The target is a protein from the archaeal order Methanomicrobiales, annotated as the cytotoxic translational repressor of a toxin-antitoxin stability system; the sequence used may represent a single domain.

Target sequence: MPYTVIWTEKALKNLKKLPRETAARIVAAVERTRANPLDHLHPLRGSPYFKLRVGNYRVILDLRKKAMIVYVIKVGKRENVYDRI

The binder is a nanobody (VHH) of 123 residues, numbered sequentially along the chain rather than by an antibody scheme.

Starting sequence: QVQLQESGGGLVQAGGSLRLSCAASERISSFKKMGWFRQAPGREREFLAQIIIELGLTYYAESVKDRTTISRDNAKNTVYLEMNNLNADDTGIYFCAATKKLSNLLGPDFDYWGQGTQVTVSS

The site combines a strand of the target (T4 to W7, flanked by loop residues Y3 and T8) with two helical stretches, one bearing E9, L12, L15 and K16, the other R20, A23, A24, V27, A28, E31 and R34. All structures and binding effects described here, however reasonable they appear, are computed and have not been measured.

In the starting model, the binder's CDR3 meets the target strand through L102 and N104, with L105 and L106 close by. From CDR2, E54, L55 and L57 lie against the helices, while K32 of CDR1 forms a salt bridge with target E9. Each trial mutates the parent sequence, meaning the best design so far, and is compared with it.

The first trial, L105->R, gives a variant that is much less likely to bind, by the model. In the parent, this CDR3 leucine rests against target W7, and its backbone donates a hydrogen bond to target E31. Arginine might seem a good partner for that glutamate, but no reliable placement is found for the variant. The likely inference is that a compact nonpolar group suits the space beside the tryptophan better than a long, charged one.

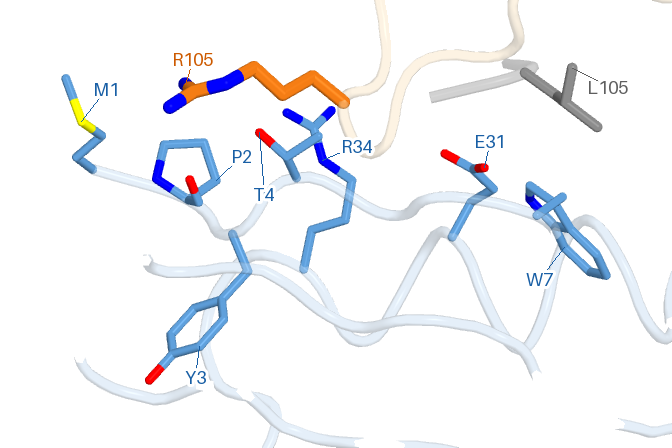
L105->R laid onto the parent's pose near target W7, E31 and R34, with the old side chain in gray, the new one in orange and target residues in blue. Each close-up shows one of several predicted models, with close polar atoms joined by dashes; a bond that most other predictions lack is treated as absent in the text.

The mutation L106->M leaves predicted binding essentially unchanged. This CDR3 leucine covers target V27, A28 and E31 on the face of a helix, and methionine reaches the same residues. The two side chains are similar in volume and both are hydrophobic, which probably makes them interchangeable here. With nothing gained, the parent keeps leucine.

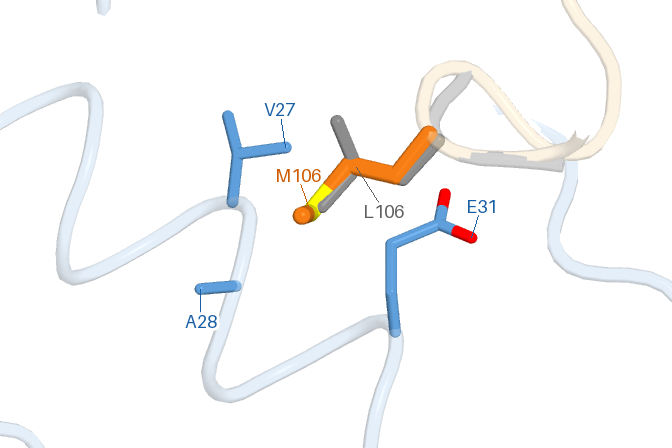
L106->M beside target V27, A28 and E31.

At the same position, L106->G is strongly disfavored by the calculation. Glycine has no side chain to lay over target V27, A28 and E31, and the model no longer settles on a bound arrangement. Loss of that nonpolar cover is a plausible cause, perhaps compounded by the flexibility that glycine adds to the loop.

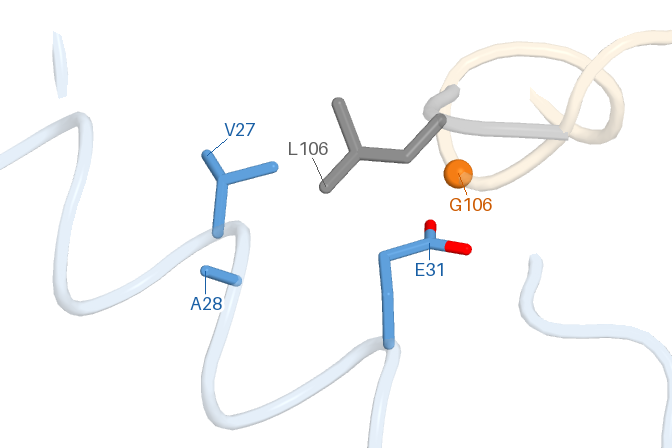
L106->G superimposed on the parent's pose, with target V27, A28 and E31.

With L57->E, in CDR2, the nanobody is expected to be a far weaker binder. The original leucine lies against target R20, A23 and A24. Although glutamate could in principle pair with the arginine, the variant yields no trustworthy complex. The two alanines offer only a small nonpolar surface, and burying a carboxylate against it would presumably cost more than a salt bridge could repay.

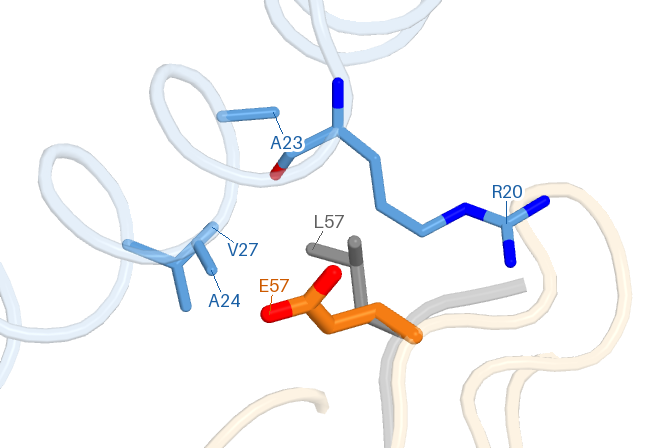
L57->E laid onto the parent's pose, with target R20, A23, A24 and V27.

The calculation heavily disfavors L106->W. Tryptophan is hydrophobic, like the leucine that covers target V27, A28 and E31, yet its variant cannot be placed with any certainty. Since methionine is tolerated and glycine is not, the position appears to have a limited range of acceptable sizes, which the broad, rigid indole probably exceeds.

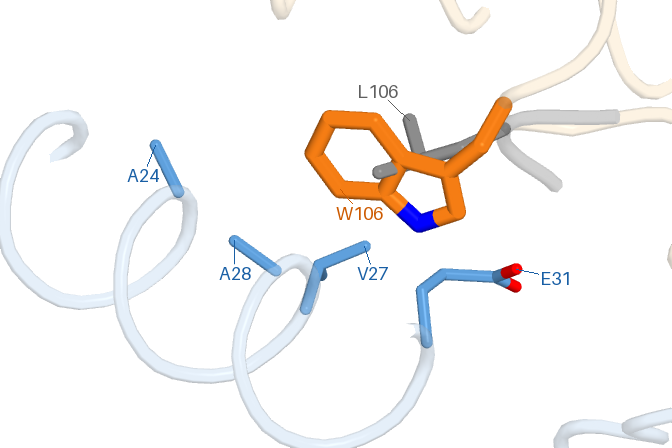
L106->W beside target A24, V27, A28 and E31.

For K100->R, the predicted likelihood of binding stays about the same. Neither residue makes a lasting contact with the target from this CDR3 position, and the positive charge is conserved, so there is little reason for the interface to respond. The parent retains lysine.

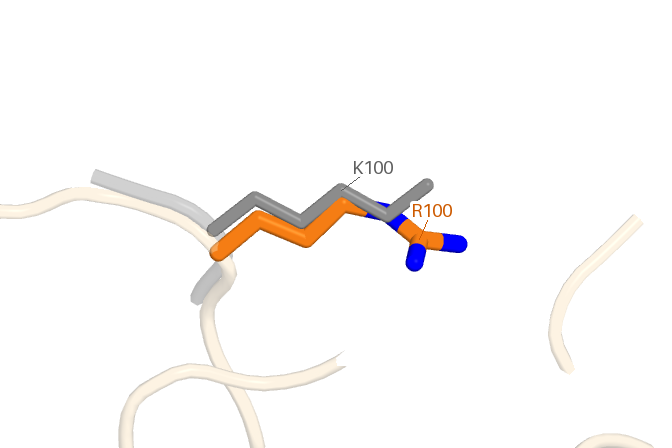
K100->R, with no target residue near enough to be drawn.

The variant carrying K33->R is expected to be a stronger binder. This CDR1 position adjoins the binder's K32, but neither lysine nor arginine at 33 engages the target consistently, so the contacts do not explain the gain. An indirect effect on the nanobody's own loops is possible, though unproven. The mutation is carried forward into the parent sequence.

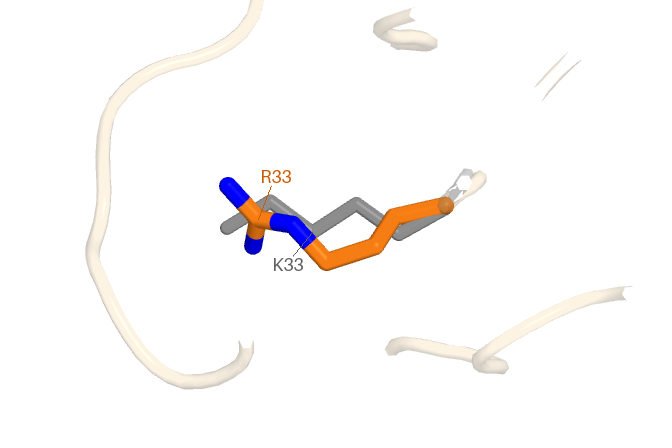
K33->R, shown with no target residue in drawing range.

Introducing T58->P into CDR2 makes the nanobody less likely to bind, by the model. The threonine has no persistent contact with the target, whereas the proline just grazes target R20. Elsewhere, the backbone of binder G56 gains a hydrogen bond to R20, but binder L102 loses its contact with target L12. Proline restricts the backbone and may shift the binder's seating, exchanging a hydrophobic contact for a less valuable polar one. Threonine is kept.

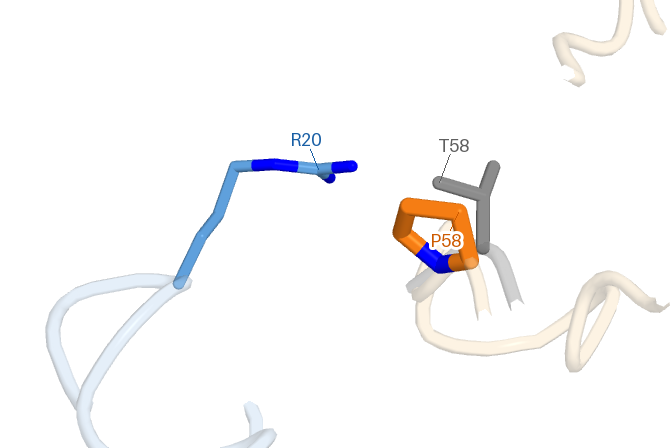
T58->P near target R20.

The mutation L106->R is expected to produce a much weaker binder. The leucine's contacts with target V27, A28 and E31 give way to a complex too uncertain to interpret. Arginine could be attracted to E31, but it also brings charge to the nonpolar V27 and A28. Taken with the methionine, glycine and tryptophan variants, this suggests that position 106 needs both moderate size and hydrophobic character.

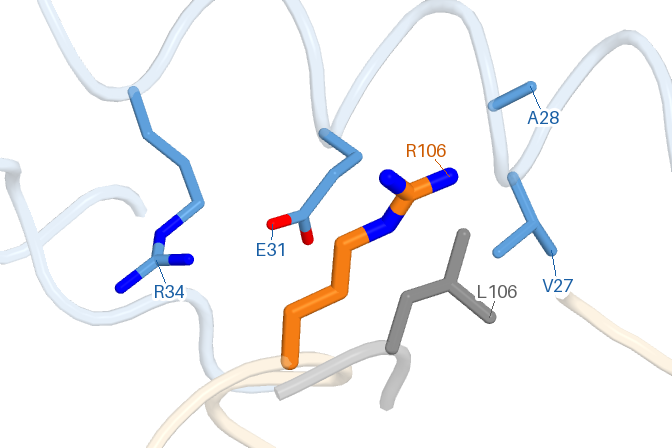
L106->R beside target V27, A28, E31 and R34.

By the model, L57->N makes binding far less likely. Asparagine is close to leucine in shape, but it presents a polar amide where the leucine meets target R20, A23 and A24, and no dependable binding geometry emerges. Because a neutral polar residue fares as poorly as glutamate, the difficulty at this position seems to be polarity in general and not just negative charge.

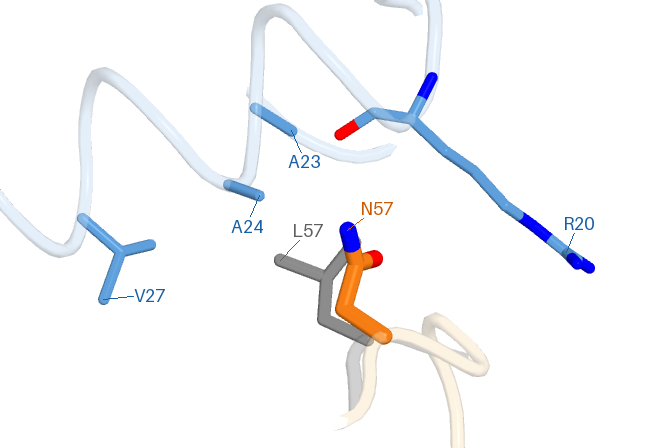
L57->N superimposed on the parent's pose, with target R20, A23, A24 and V27.

In CDR3, G107->K is sharply disfavored by the calculation. The glycine only brushes target E31, while the lysine places its positive charge near target R34. Repulsion between the two is one reasonable explanation. Glycine can also adopt backbone angles that are costly for other residues, so the turn following binder L106 may suffer as well; this trial cannot separate the two effects.

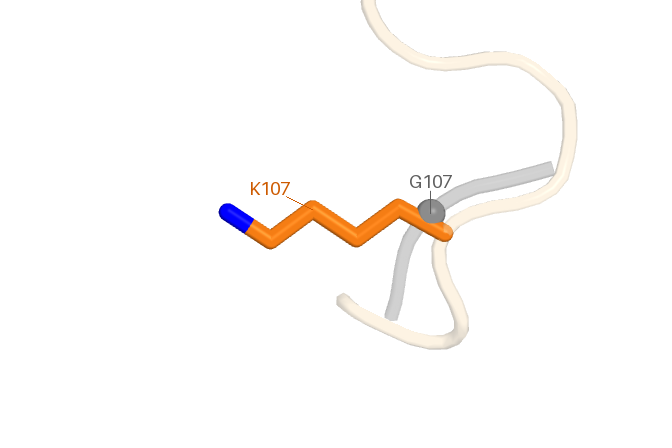
G107->K, with no target residue close enough to appear.

A far weaker binder is expected from N104->R. In the parent, this CDR3 asparagine lies against target T4 and R34 and holds target V5 by hydrogen bonds from both its backbone and its side chain. Arginine gives up the contacts with T4 and V5, gaining a salt bridge with target E31 but remaining against the similarly charged R34. Binder L105 now touches target L12 and V27 but loses its backbone hydrogen bond to E31, and binder E54 is no longer close to the like charge of target E9. These gains apparently cannot make up for losing the hold on the strand.

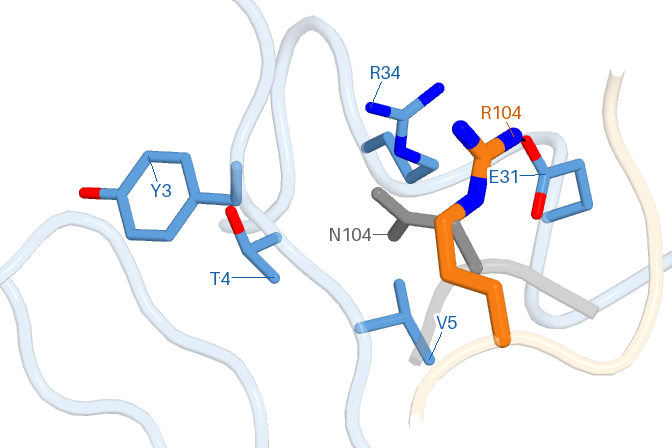
N104->R among target Y3, T4, V5, E31 and R34.

The model also finds N104->S much less likely to bind. Serine is small and polar, but no convincing complex replaces the one in which asparagine bonds to target V5 and rests against T4 and R34. Any residue other than proline could in principle keep the backbone pairing, so the result points to the side chain. A short hydroxyl probably cannot reproduce the reach and geometry of the amide.

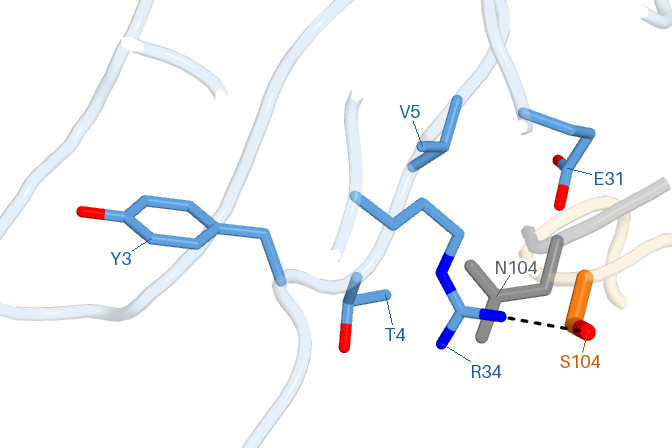
N104->S among target Y3, T4, V5, E31 and R34.

The calculation favors L57->V. Valine keeps the leucine's contacts with target R20 and A24 and gives up the one with A23. Unlike glutamate and asparagine, it preserves the nonpolar character of the position, and its shorter side chain may sit more comfortably against the helix, although the contacts alone do not establish why it surpasses leucine. The parent sequence now carries K33->R/L57->V.

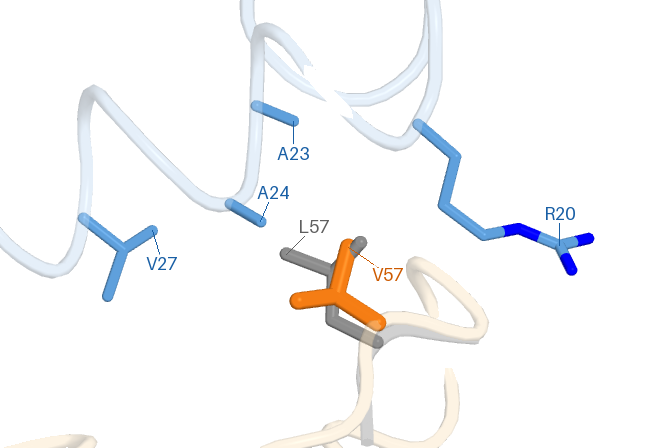
L57->V beside target R20, A23, A24 and V27.

With D109->E, no appreciable change in binding is expected. The mutation lengthens an acidic CDR3 side chain by one methylene group, and neither form stays in contact with the target. Aspartate remains in the parent.

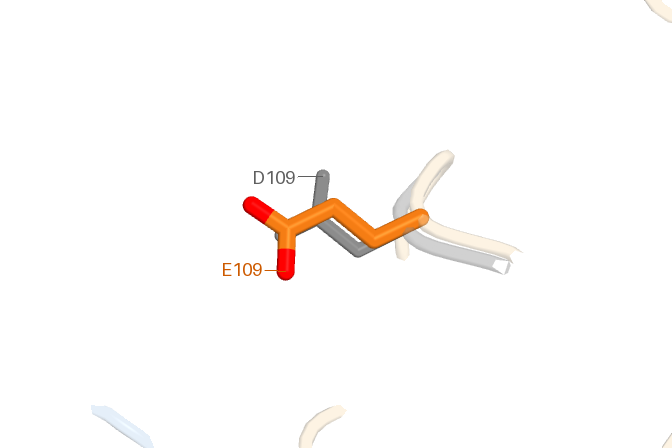
D109->E, with no target residue within drawing distance.

The mutation N104->L is strongly disfavored by the calculation. In the current parent, the asparagine hydrogen-bonds to target R34 as well as to the backbone of V5, and it touches T4. Leucine has roughly the same shape but a side chain that can form no hydrogen bonds, and the model cannot position this variant reliably. Together with the arginine and serine results, this implies that both the length and the chemistry of the amide matter.

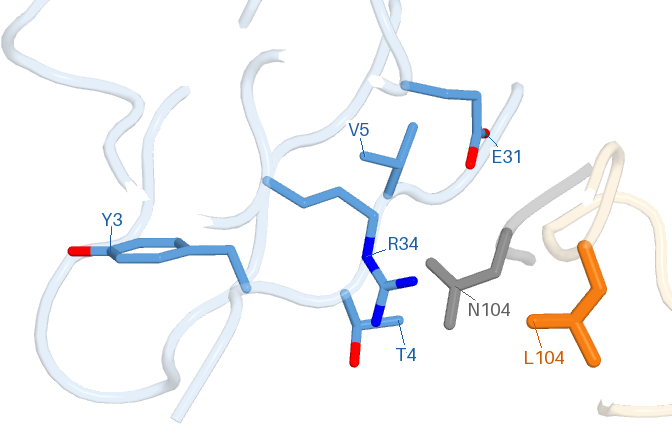
N104->L laid onto the parent's pose, with target Y3, T4, V5, E31 and R34.

With S103->I, the nanobody is more likely to bind, by the model. Serine and isoleucine both make only glancing contact with target T4, V5 and I6, so the differences appear elsewhere. Binder E54 exchanges its contact with target K16 for one with L12, binder L55 also reaches L12, and binder L105 gains target V27. Beta-branched residues favor an extended backbone, so isoleucine may steady the CDR3 segment that pairs with the target strand and let its neighbors settle onto the hydrophobic surface. The mutation is retained.

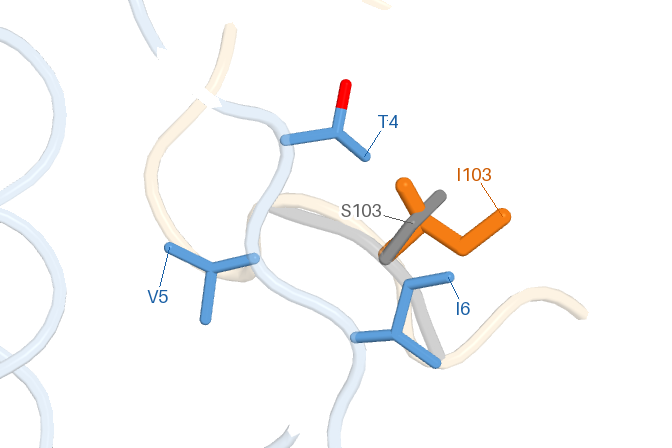
S103->I alongside target T4, V5 and I6.

The best design overall carries K33->R/L57->V/S103->I. It is expected to be a much stronger binder than the starting nanobody, and its interface is modelled with confidence.

Final sequence: QVQLQESGGGLVQAGGSLRLSCAASERISSFKRMGWFRQAPGREREFLAQIIIELGVTYYAESVKDRTTISRDNAKNTVYLEMNNLNADDTGIYFCAATKKLINLLGPDFDYWGQGTQVTVSS

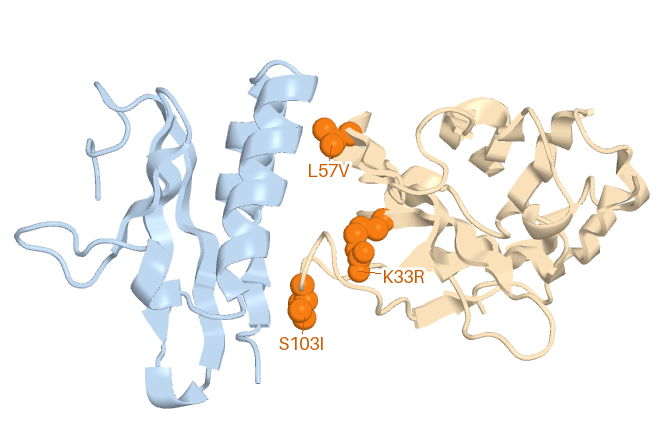
The whole final complex, with the target in pale blue, the binder in pale orange and the side chains that differ from the start as orange spheres.

The predictions favor a binder that pairs with the target's strand while covering the adjacent nonpolar helix faces. Binder L102 and N104 supply backbone hydrogen bonds to target W7 and V5, respectively, and the amide of N104 also engages V5 and R34; none of the replacements tried for this asparagine is tolerated. Between them, isoleucine is preferred to serine at 103. Leucine suits position 105, against target W7 and V27, and position 106 calls for a medium-sized hydrophobic residue, leucine or methionine, over V27 and A28. The backbones of both 105 and 106 bond to target E31, and glycine is preferred to lysine at 107.

In CDR2, the predictions favor a small aliphatic residue at 57, against target R20 and A24, with valine the best of those tried. Binder L55 covers target L12, L15 and K16, Y59 meets A24 and V27, and K32 of CDR1 pairs with E9, though none of these is tested by mutation. Also untested are the like charges that remain, binder E54 near target E9 and framework R72 near target R20. Arginine is favored at 33 without an evident contact.

The changes to avoid, according to the predictions, are polar residues at 57, proline at 58, glycine or tryptophan at 106, and positive charges anywhere from 104 to 107. Although the site displays charged residues such as R20 and E31, placing an opposite charge near them is consistently disfavored when it displaces nonpolar cover or the hydrogen bonds to the strand.